# Mutating an antibody Fv against a bacterial acyl carrier protein

Target, a bacterial acyl carrier protein: MTPQDIREEILDILSDIAPDDDLSELQDDKSFREQMELDSMDFLDIVMELRKRHRIQIPEEDYPNLASMNSTVEYLEPRMKDIQKV

Starting antibody Fv, heavy and light variable domains: VH: EVQLVESGGGLVKPGGSLRLSCAASGFTFSAAIMHWVRQTPEKRLEWVATILIFFNDTYFPDSVKGRFTISRDNAKNSLYLQMNSLRAEDTAVYYCAREIITEGDDFALLMDVWGQGTTVTVSS VL: DIVMTQTPLSLSVTPGQPASISCKSSQRIVNPSGITRLNWYLQKPGQSPQLLIYYASNRYSGVPDRFSGSGSGTDFTLKISRVEAEDVGVYYCMQDFKRQYTFGGGTKVEIK

In silico complex, binder last:
Amino acid sequence: MTPQDIREEILDILSDIAPDDDLSELQDDKSFREQMELDSMDFLDIVMELRKRHRIQIPEEDYPNLASMNSTVEYLEPRMKDIQKV
Amino acid sequence: EVQLVESGGGLVKPGGSLRLSCAASGFTFSAAIMHWVRQTPEKRLEWVATILIFFNDTYFPDSVKGRFTISRDNAKNSLYLQMNSLRAEDTAVYYCAREIITEGDDFALLMDVWGQGTTVTVSS
Amino acid sequence: DIVMTQTPLSLSVTPGQPASISCKSSQRIVNPSGITRLNWYLQKPGQSPQLLIYYASNRYSGVPDRFSGSGSGTDFTLKISRVEAEDVGVYYCMQDFKRQYTFGGGTKVEIK
Repeated sequence: MTPQDIREEILDILSDIAPDDDLSELQDDKSFREQMELDSMDFLDIVMELRKRHRIQIPEEDYPNLASMNSTVEYLEPRMKDIQKV
Repeated sequence: EVQLVESGGGLVKPGGSLRLSCAASGFTFSAAIMHWVRQTPEKRLEWVATILIFFNDTYFPDSVKGRFTISRDNAKNSLYLQMNSLRAEDTAVYYCAREIITEGDDFALLMDVWGQGTTVTVSS
Repeated sequence: DIVMTQTPLSLSVTPGQPASISCKSSQRIVNPSGITRLNWYLQKPGQSPQLLIYYASNRYSGVPDRFSGSGSGTDFTLKISRVEAEDVGVYYCMQDFKRQYTFGGGTKVEIK
């Protein structure tokens, strides 16, 4: 998946986790928490969904990389480059 | 082996303060959501504090909000509970507990490991 | 707040016989993905609580298969198919729906 494909995948996951939030205004360089009411349980839902959809395991020490769209895509790109968008 | 060891409990008068500590080992402490849960003399379990990962946000029930603070030192694998303005109803055994994603194909976010507890008695 | 009501308050069981514990939540504790946020703990005498069952029906690692959980929505049951001496203690249900953590009042299980 390309970085843009990964971004769209994360937006889809976020829409499931936080259906009341408007994601069209999401700024990729700001933390999700600055823009959304997310807590650590919501970030762990992202981790769980990535494993469910793409079998990506994110080690616990890497969870801080999921704080913003930019950091999440940067972290996932080398781990998803051979995965086809569904 | 995953371990959580609480300390700092004791006897304190109403209006006093105590600081509890929880030493963690055998897992990546910085990746775990950490909690304090107390058990009253009547054996009721009550959640008292949470500190999250990433942003280290803290949450408390109304019964302790404004009196208790929770903090963590990830470099020392340590969790703390500062208890101020203590009341008789704060008398309990205080446990620290971790909440983490389990390993394996079907993983879940679980409060799975609790410490042995430390006893706080608030009495005149 | 979500209130968790356990029944009975205590059980006295002949070894090898089944036991059943009920837990009822004051509201549904199912998240949008269909996961029931109901857990069961056992506190053996002199020990801290230990996780038995998560998400209503899944056994935690190392928990014997004589323990089973069931239920959905607001009504939940923990069953022990054949009670053994090591099963003595206080059983608690706990819900963690929407970052609230509330426990049932506990059910003491004893051997006759």

The site was largely helical. It combined hydrophobic residues, including Met41, Phe43, Leu44, Val47 and Met48, with acidic ones such as Asp39 and Glu49 and basic ones such as Arg33, Arg51 and Lys52.

Numbering is sequential along each chain. Antibody residues are marked heavy-chain or light-chain, and unmarked residues belong to the target. All structures and outcomes below were predicted by computation, not measured.

## 1. Heavy-chain A31K + D57W

In predicted binding, the A31K + D57W mutant underperformed the starting design, which remained the parent sequence, meaning the best so far. The mutations added a positive charge to CDR-H1 and exchanged an acid for a bulky ring in CDR-H2. Neither antibody could be placed reliably on the target, so contacts could not explain the decline.

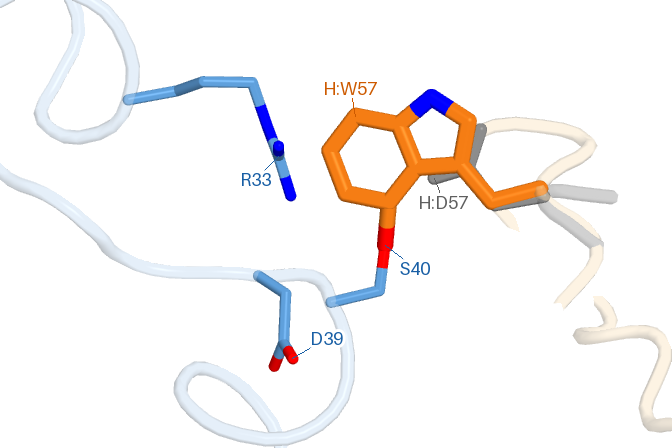
Heavy-chain D57W near Arg33, Asp39 and Ser40, with the old binder overlaid on the new pose (old side chain gray, new orange, target residues blue). Each close-up shows one of several predicted models, with close polar atoms joined by dashes; a bond that most other predictions lack is treated as absent in the text.

## 2. Heavy-chain F107P

With F107P, predicted affinity increased greatly, and the mutant became the parent sequence. A previously uncertain pose became defined, with heavy-chain Pro107 of CDR-H3 resting against Met48 and Arg51. Proline restricts the backbone, so it may have held the loop in a shape that fitted this helix.

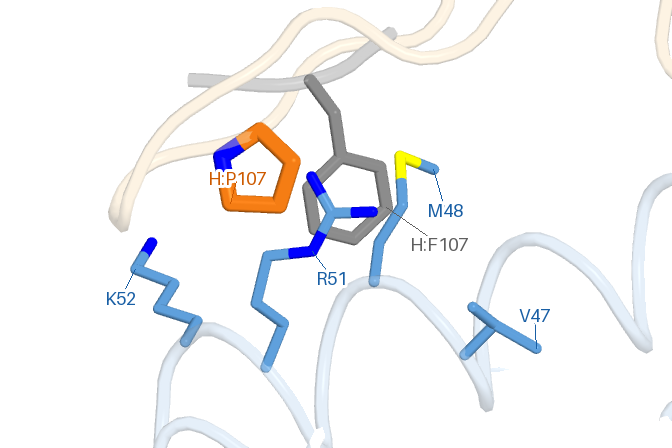
Heavy-chain F107P with Val47, Met48, Arg51 and Lys52.

## 3. Heavy-chain D57K

D57K was a large regression in modelled binding and was discarded. In CDR-H2, heavy-chain Asp57 had formed a salt bridge with Arg33, whereas lysine only grazed Leu38. Heavy-chain Leu52 also lost its contact with Met41, and heavy-chain Ile53 its backbone hydrogen bond to Ser40. Reversing the charge beside an arginine probably unsettled the loop.

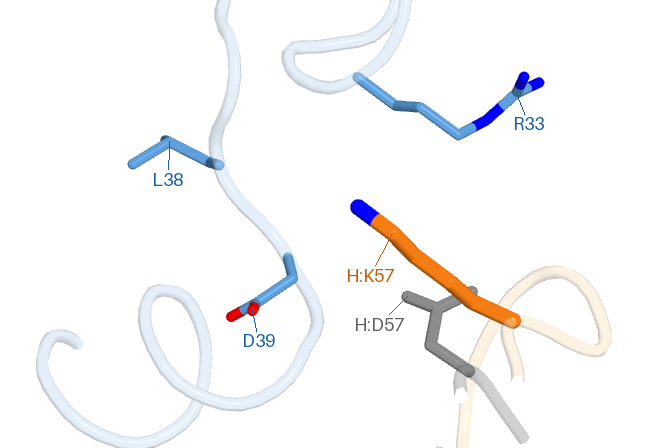
Heavy-chain D57K with Arg33, Leu38 and Asp39.

## 4. Light-chain P32F

In silico, the affinity of P32F improved over the parent sequence, and the mutation was kept. Light-chain Pro32 in CDR-L1 had touched Pro19; phenylalanine instead lay against Asp16, Ile17, Asp45 and Glu49. Light-chain Ser33 also gained a hydrogen bond to Glu49. The broader contact apparently outweighed a new close approach between two negative charges, heavy-chain Asp57 and the target's Asp39.

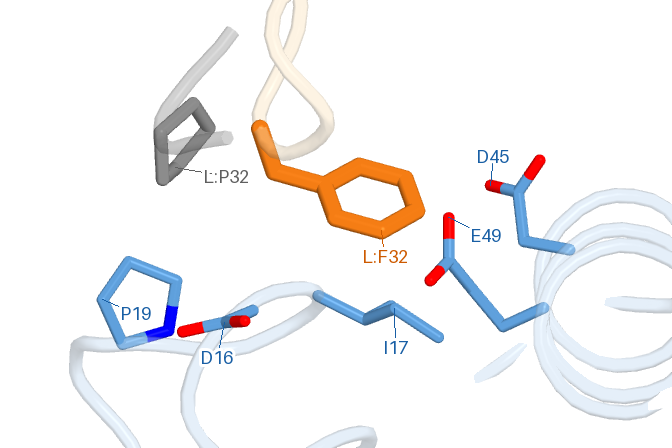
Light-chain P32F with Asp16, Ile17, Pro19, Asp45 and Glu49.

## 5. Heavy-chain I101F

The expected affinity of I101F sank below that of the parent sequence, so isoleucine stayed. Both side chains reached from CDR-H3 to Leu44 and Met48, so the ring found no new partner.

Elsewhere, heavy-chain Ile33 left Met41, heavy-chain Leu52 moved from Asp39 to Ser40, and heavy-chain Phe54 met Phe43. The backbone hydrogen bond to Ser40 passed from heavy-chain Ile53 to heavy-chain Phe55. These mixed changes did not clearly explain the decline.

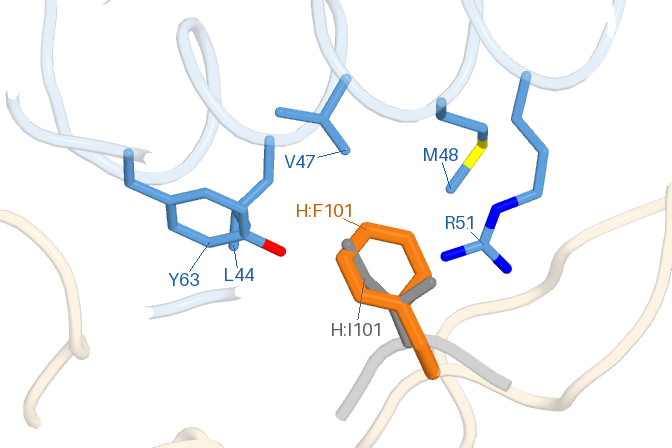
Heavy-chain I101F with Leu44, Val47, Met48, Arg51 and Tyr63.

## 6. Light-chain I35D

I35D yielded a binder predicted to grip the target more firmly, and it was carried forward. Light-chain Ile35 in CDR-L1 had scarcely reached Lys52, but aspartate formed a salt bridge with it. Lys52 also gained contact with heavy-chain Pro107 and a backbone hydrogen bond from light-chain Ser33. The complementary charge seemed to settle this lysine between the two antibody chains.

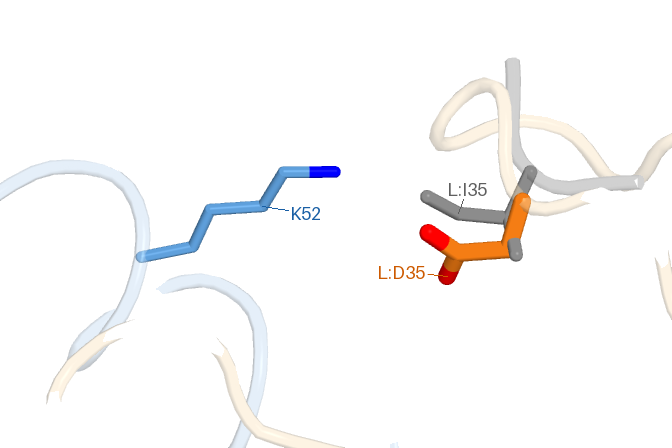
Light-chain I35D with Lys52.

## 7. Heavy-chain D57Q

In computed binding, D57Q underperformed the parent sequence and was dropped. Glutamine stayed against Asp39, removed the like-charge pairing there, and hydrogen-bonded to the backbone and side chain of Ser40. However, the Arg33 salt bridge disappeared, as did the backbone bond from heavy-chain Ile53 to Ser40. Since a neutral residue cost less than lysine had, charge probably mattered here.

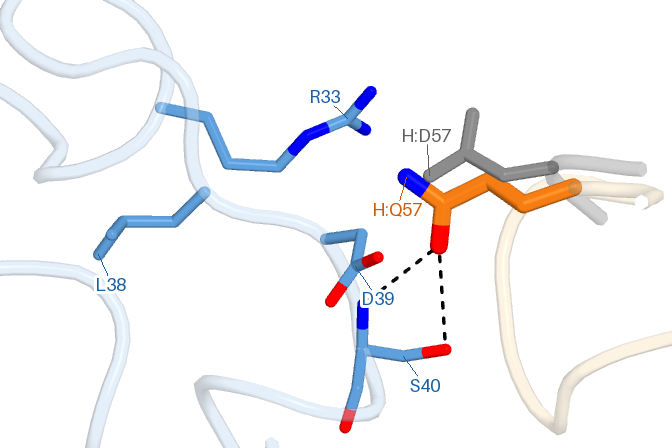
Heavy-chain D57Q with Arg33, Leu38, Asp39 and Ser40.

## 8. Heavy-chain L109I

Predicted affinity decreased with L109I, and leucine was retained. Both versions of this CDR-H3 residue leaned on Met48, so the contacts offered no explanation. Isoleucine branches closer to the backbone and may have fitted the loop less comfortably.

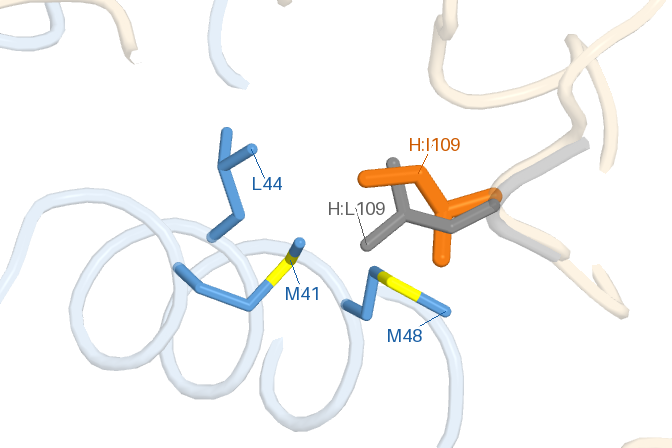
Heavy-chain L109I with Met41, Leu44 and Met48.

## 9. Heavy-chain G104S

G104S brought essentially no change in modelled binding, and the parent sequence stood. Glycine and serine made the same hydrogen bond from the CDR-H3 backbone to Arg51. Such a bond needs no particular side chain, which may explain why a small addition was tolerated.

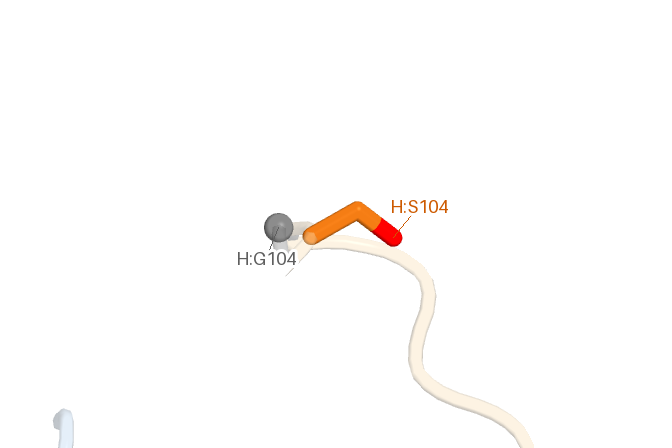
Heavy-chain G104S, with no target residue near enough to be drawn.

## 10. Heavy-chain F54P

The computed affinity of F54P improved over the parent sequence, and the mutation was adopted. Heavy-chain Phe54 in CDR-H2 had contacted Tyr63, while the smaller proline nestled against Ser40 and Phe43 as well.

Heavy-chain Phe55 reached Asp39 and took over the backbone bond to Ser40 from heavy-chain Ile53. Heavy-chain Leu52 shifted from Asp39 to Ser40, and heavy-chain Ile33 left Met41. Much of this rearrangement had also accompanied the unfavorable I101F, so proline's own fit or rigidity was the likelier source of the gain.

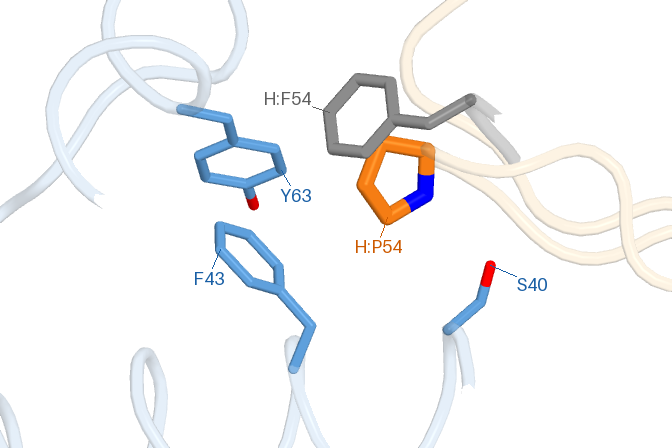
Heavy-chain F54P with Ser40, Phe43 and Tyr63.

## 11. Heavy-chain F55K

With F55K, expected affinity fell far below that of the parent sequence, and the mutant was set aside. Heavy-chain Phe55 had covered Arg33, Asp39, Ser40 and Phe43. Lysine kept only the Arg33 contact and the backbone bond to Ser40.

Heavy-chain Pro54 and heavy-chain Asp57 also stopped packing against Ser40, although the latter moved away from Asp39 and gained a salt bridge with Arg33. Replacing a ring with a flexible, positive side chain beside that arginine plausibly caused the loss.

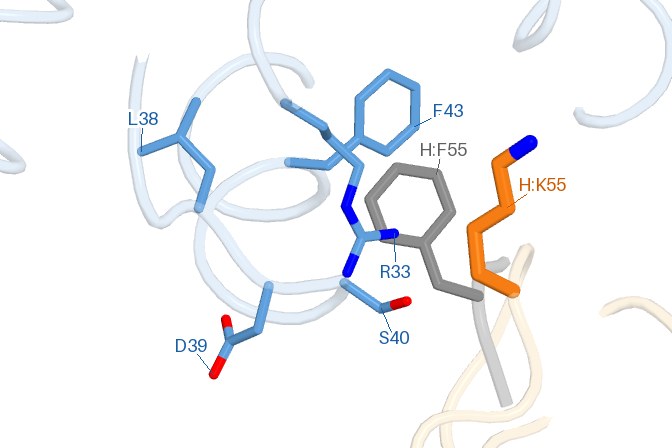
Heavy-chain F55K with Arg33, Leu38, Asp39, Ser40 and Phe43.

## 12. Heavy-chain E103D

E103D gave a binder predicted to hold the target about as firmly as the parent sequence, which was left unchanged. Heavy-chain Glu103 in CDR-H3 had only brushed Arg51 and Gln57, and aspartate brushed Arg51 alone. Shortening a peripheral side chain while preserving its charge apparently mattered little.

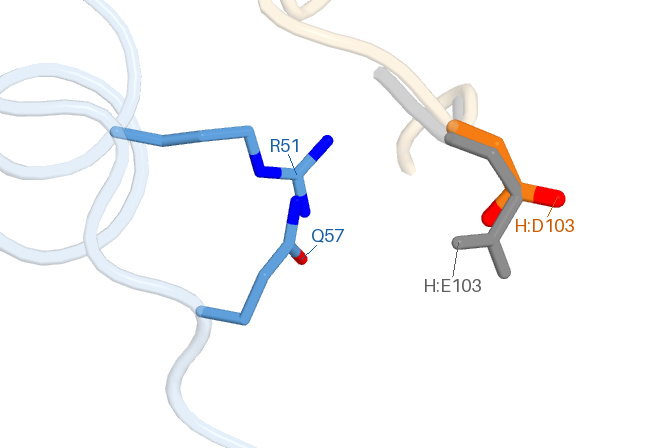
Heavy-chain E103D with Arg51 and Gln57.

## 13. Heavy-chain L52A + I101W

In predicted binding, L52A + I101W outperformed the parent sequence and replaced it. Heavy-chain Leu52 had pressed against Ser40 and Met41, which alanine hardly reached. Heavy-chain Ile101 had contacted Met48; tryptophan kept that contact, extended to Val47 and hydrogen-bonded to Tyr63.

Heavy-chain Tyr59 met Met41, and heavy-chain Leu109 moved from Met41 to Leu44. Heavy-chain Asp105 eased off Arg55, and the charge of heavy-chain Asp57 no longer crowded Asp39. Tryptophan offers a ring NH that phenylalanine lacks, which could explain the contrast with I101F. Neither mutation was tested alone, however, so neither could take the credit.

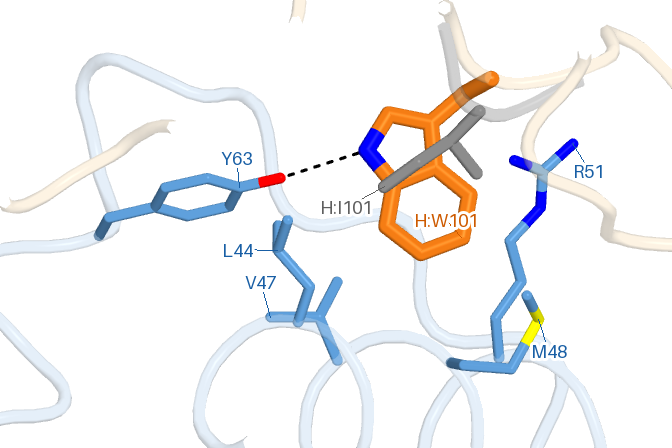
Heavy-chain I101W with Leu44, Val47, Met48, Arg51 and Tyr63.

## 14. Heavy-chain F55H

Modelled affinity was roughly maintained with F55H, and phenylalanine stayed. Histidine preserved the Arg33 contact and the backbone bond to Ser40 but gave up packing against Asp39, Ser40 and Phe43. Heavy-chain Asp57 gained a salt bridge with Arg33, and heavy-chain Tyr59 settled against Asp39.

Lysine had lost the same packing in an earlier parent sequence and fared far worse, so that loss alone could not explain its result. Histidine may have been tolerated because it is aromatic and mostly uncharged.

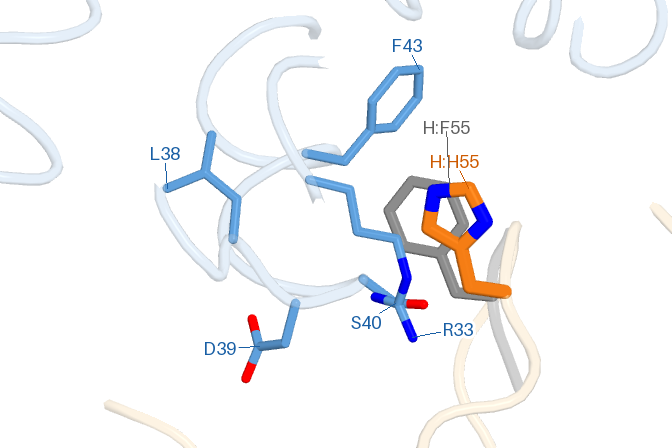
Heavy-chain F55H with Arg33, Leu38, Asp39, Ser40 and Phe43.

## 15. Heavy-chain D105E

D105E made no appreciable difference to computed binding and was not carried forward. Either acid at this CDR-H3 position merely skimmed Arg55, so the extra length seemed to offer nothing new.

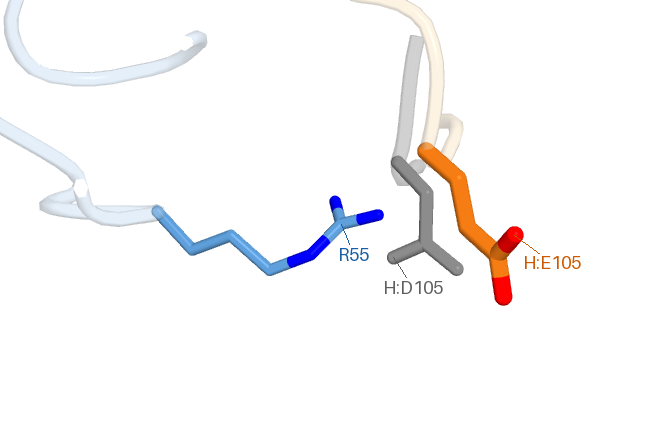
Heavy-chain D105E with Arg55.

## The best design and what the predictions favored

Mutant 13 ranked best, with a confidently modelled interface and predicted binding far better than the start. It carried heavy-chain L52A + F54P + I101W + F107P and light-chain P32F + I35D.

Final sequence: VH: EVQLVESGGGLVKPGGSLRLSCAASGFTFSAAIMHWVRQTPEKRLEWVATIAIPFNDTYFPDSVKGRFTISRDNAKNSLYLQMNSLRAEDTAVYYCAREIWTEGDDPALLMDVWGQGTTVTVSS VL: DIVMTQTPLSLSVTPGQPASISCKSSQRIVNFSGDTRLNWYLQKPGQSPQLLIYYASNRYSGVPDRFSGSGSGTDFTLKISRVEAEDVGVYYCMQDFKRQYTFGGGTKVEIK

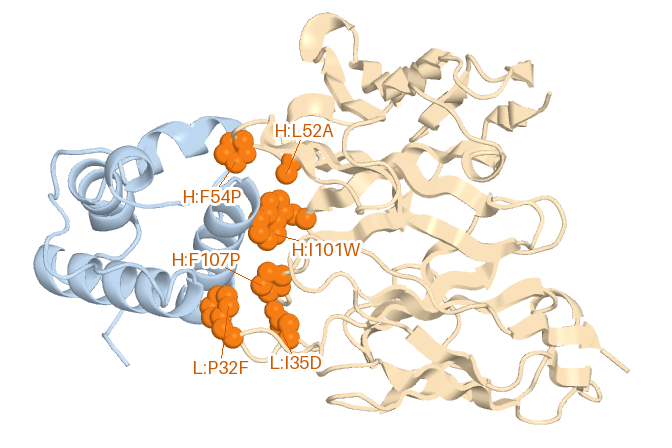
The final complex, with the target pale blue, the binder pale orange and side chains that differ from the start as orange spheres.

Along the target's Leu44 to Lys52 stretch, the predictions favored a well-shaped, hydrophobic CDR-H3. Heavy-chain Pro107 gave the largest gain, heavy-chain Leu109 was preferred to isoleucine, and heavy-chain Trp101 was favored together with heavy-chain Ala52. The backbones of heavy-chain Thr102 and Gly104 held Arg51, while conservative changes at heavy-chain positions 103 to 105 mattered little.

Around Arg33, Ser40 and Phe43, they favored proline at heavy-chain position 54, an aromatic ring at 55 and aspartate at 57, although that aspartate ended up bonded to Ser40 rather than Arg33. They also favored a broad ring at light-chain position 32 and an acid at light-chain position 35, facing Lys52. Light-chain Arg99, never varied, supplied salt bridges to Asp39 and Asp42.

The changes to avoid, according to the predictions, were above all lysine at heavy-chain position 55 or 57, near Arg33, followed by heavy-chain D57Q, I101F and L109I.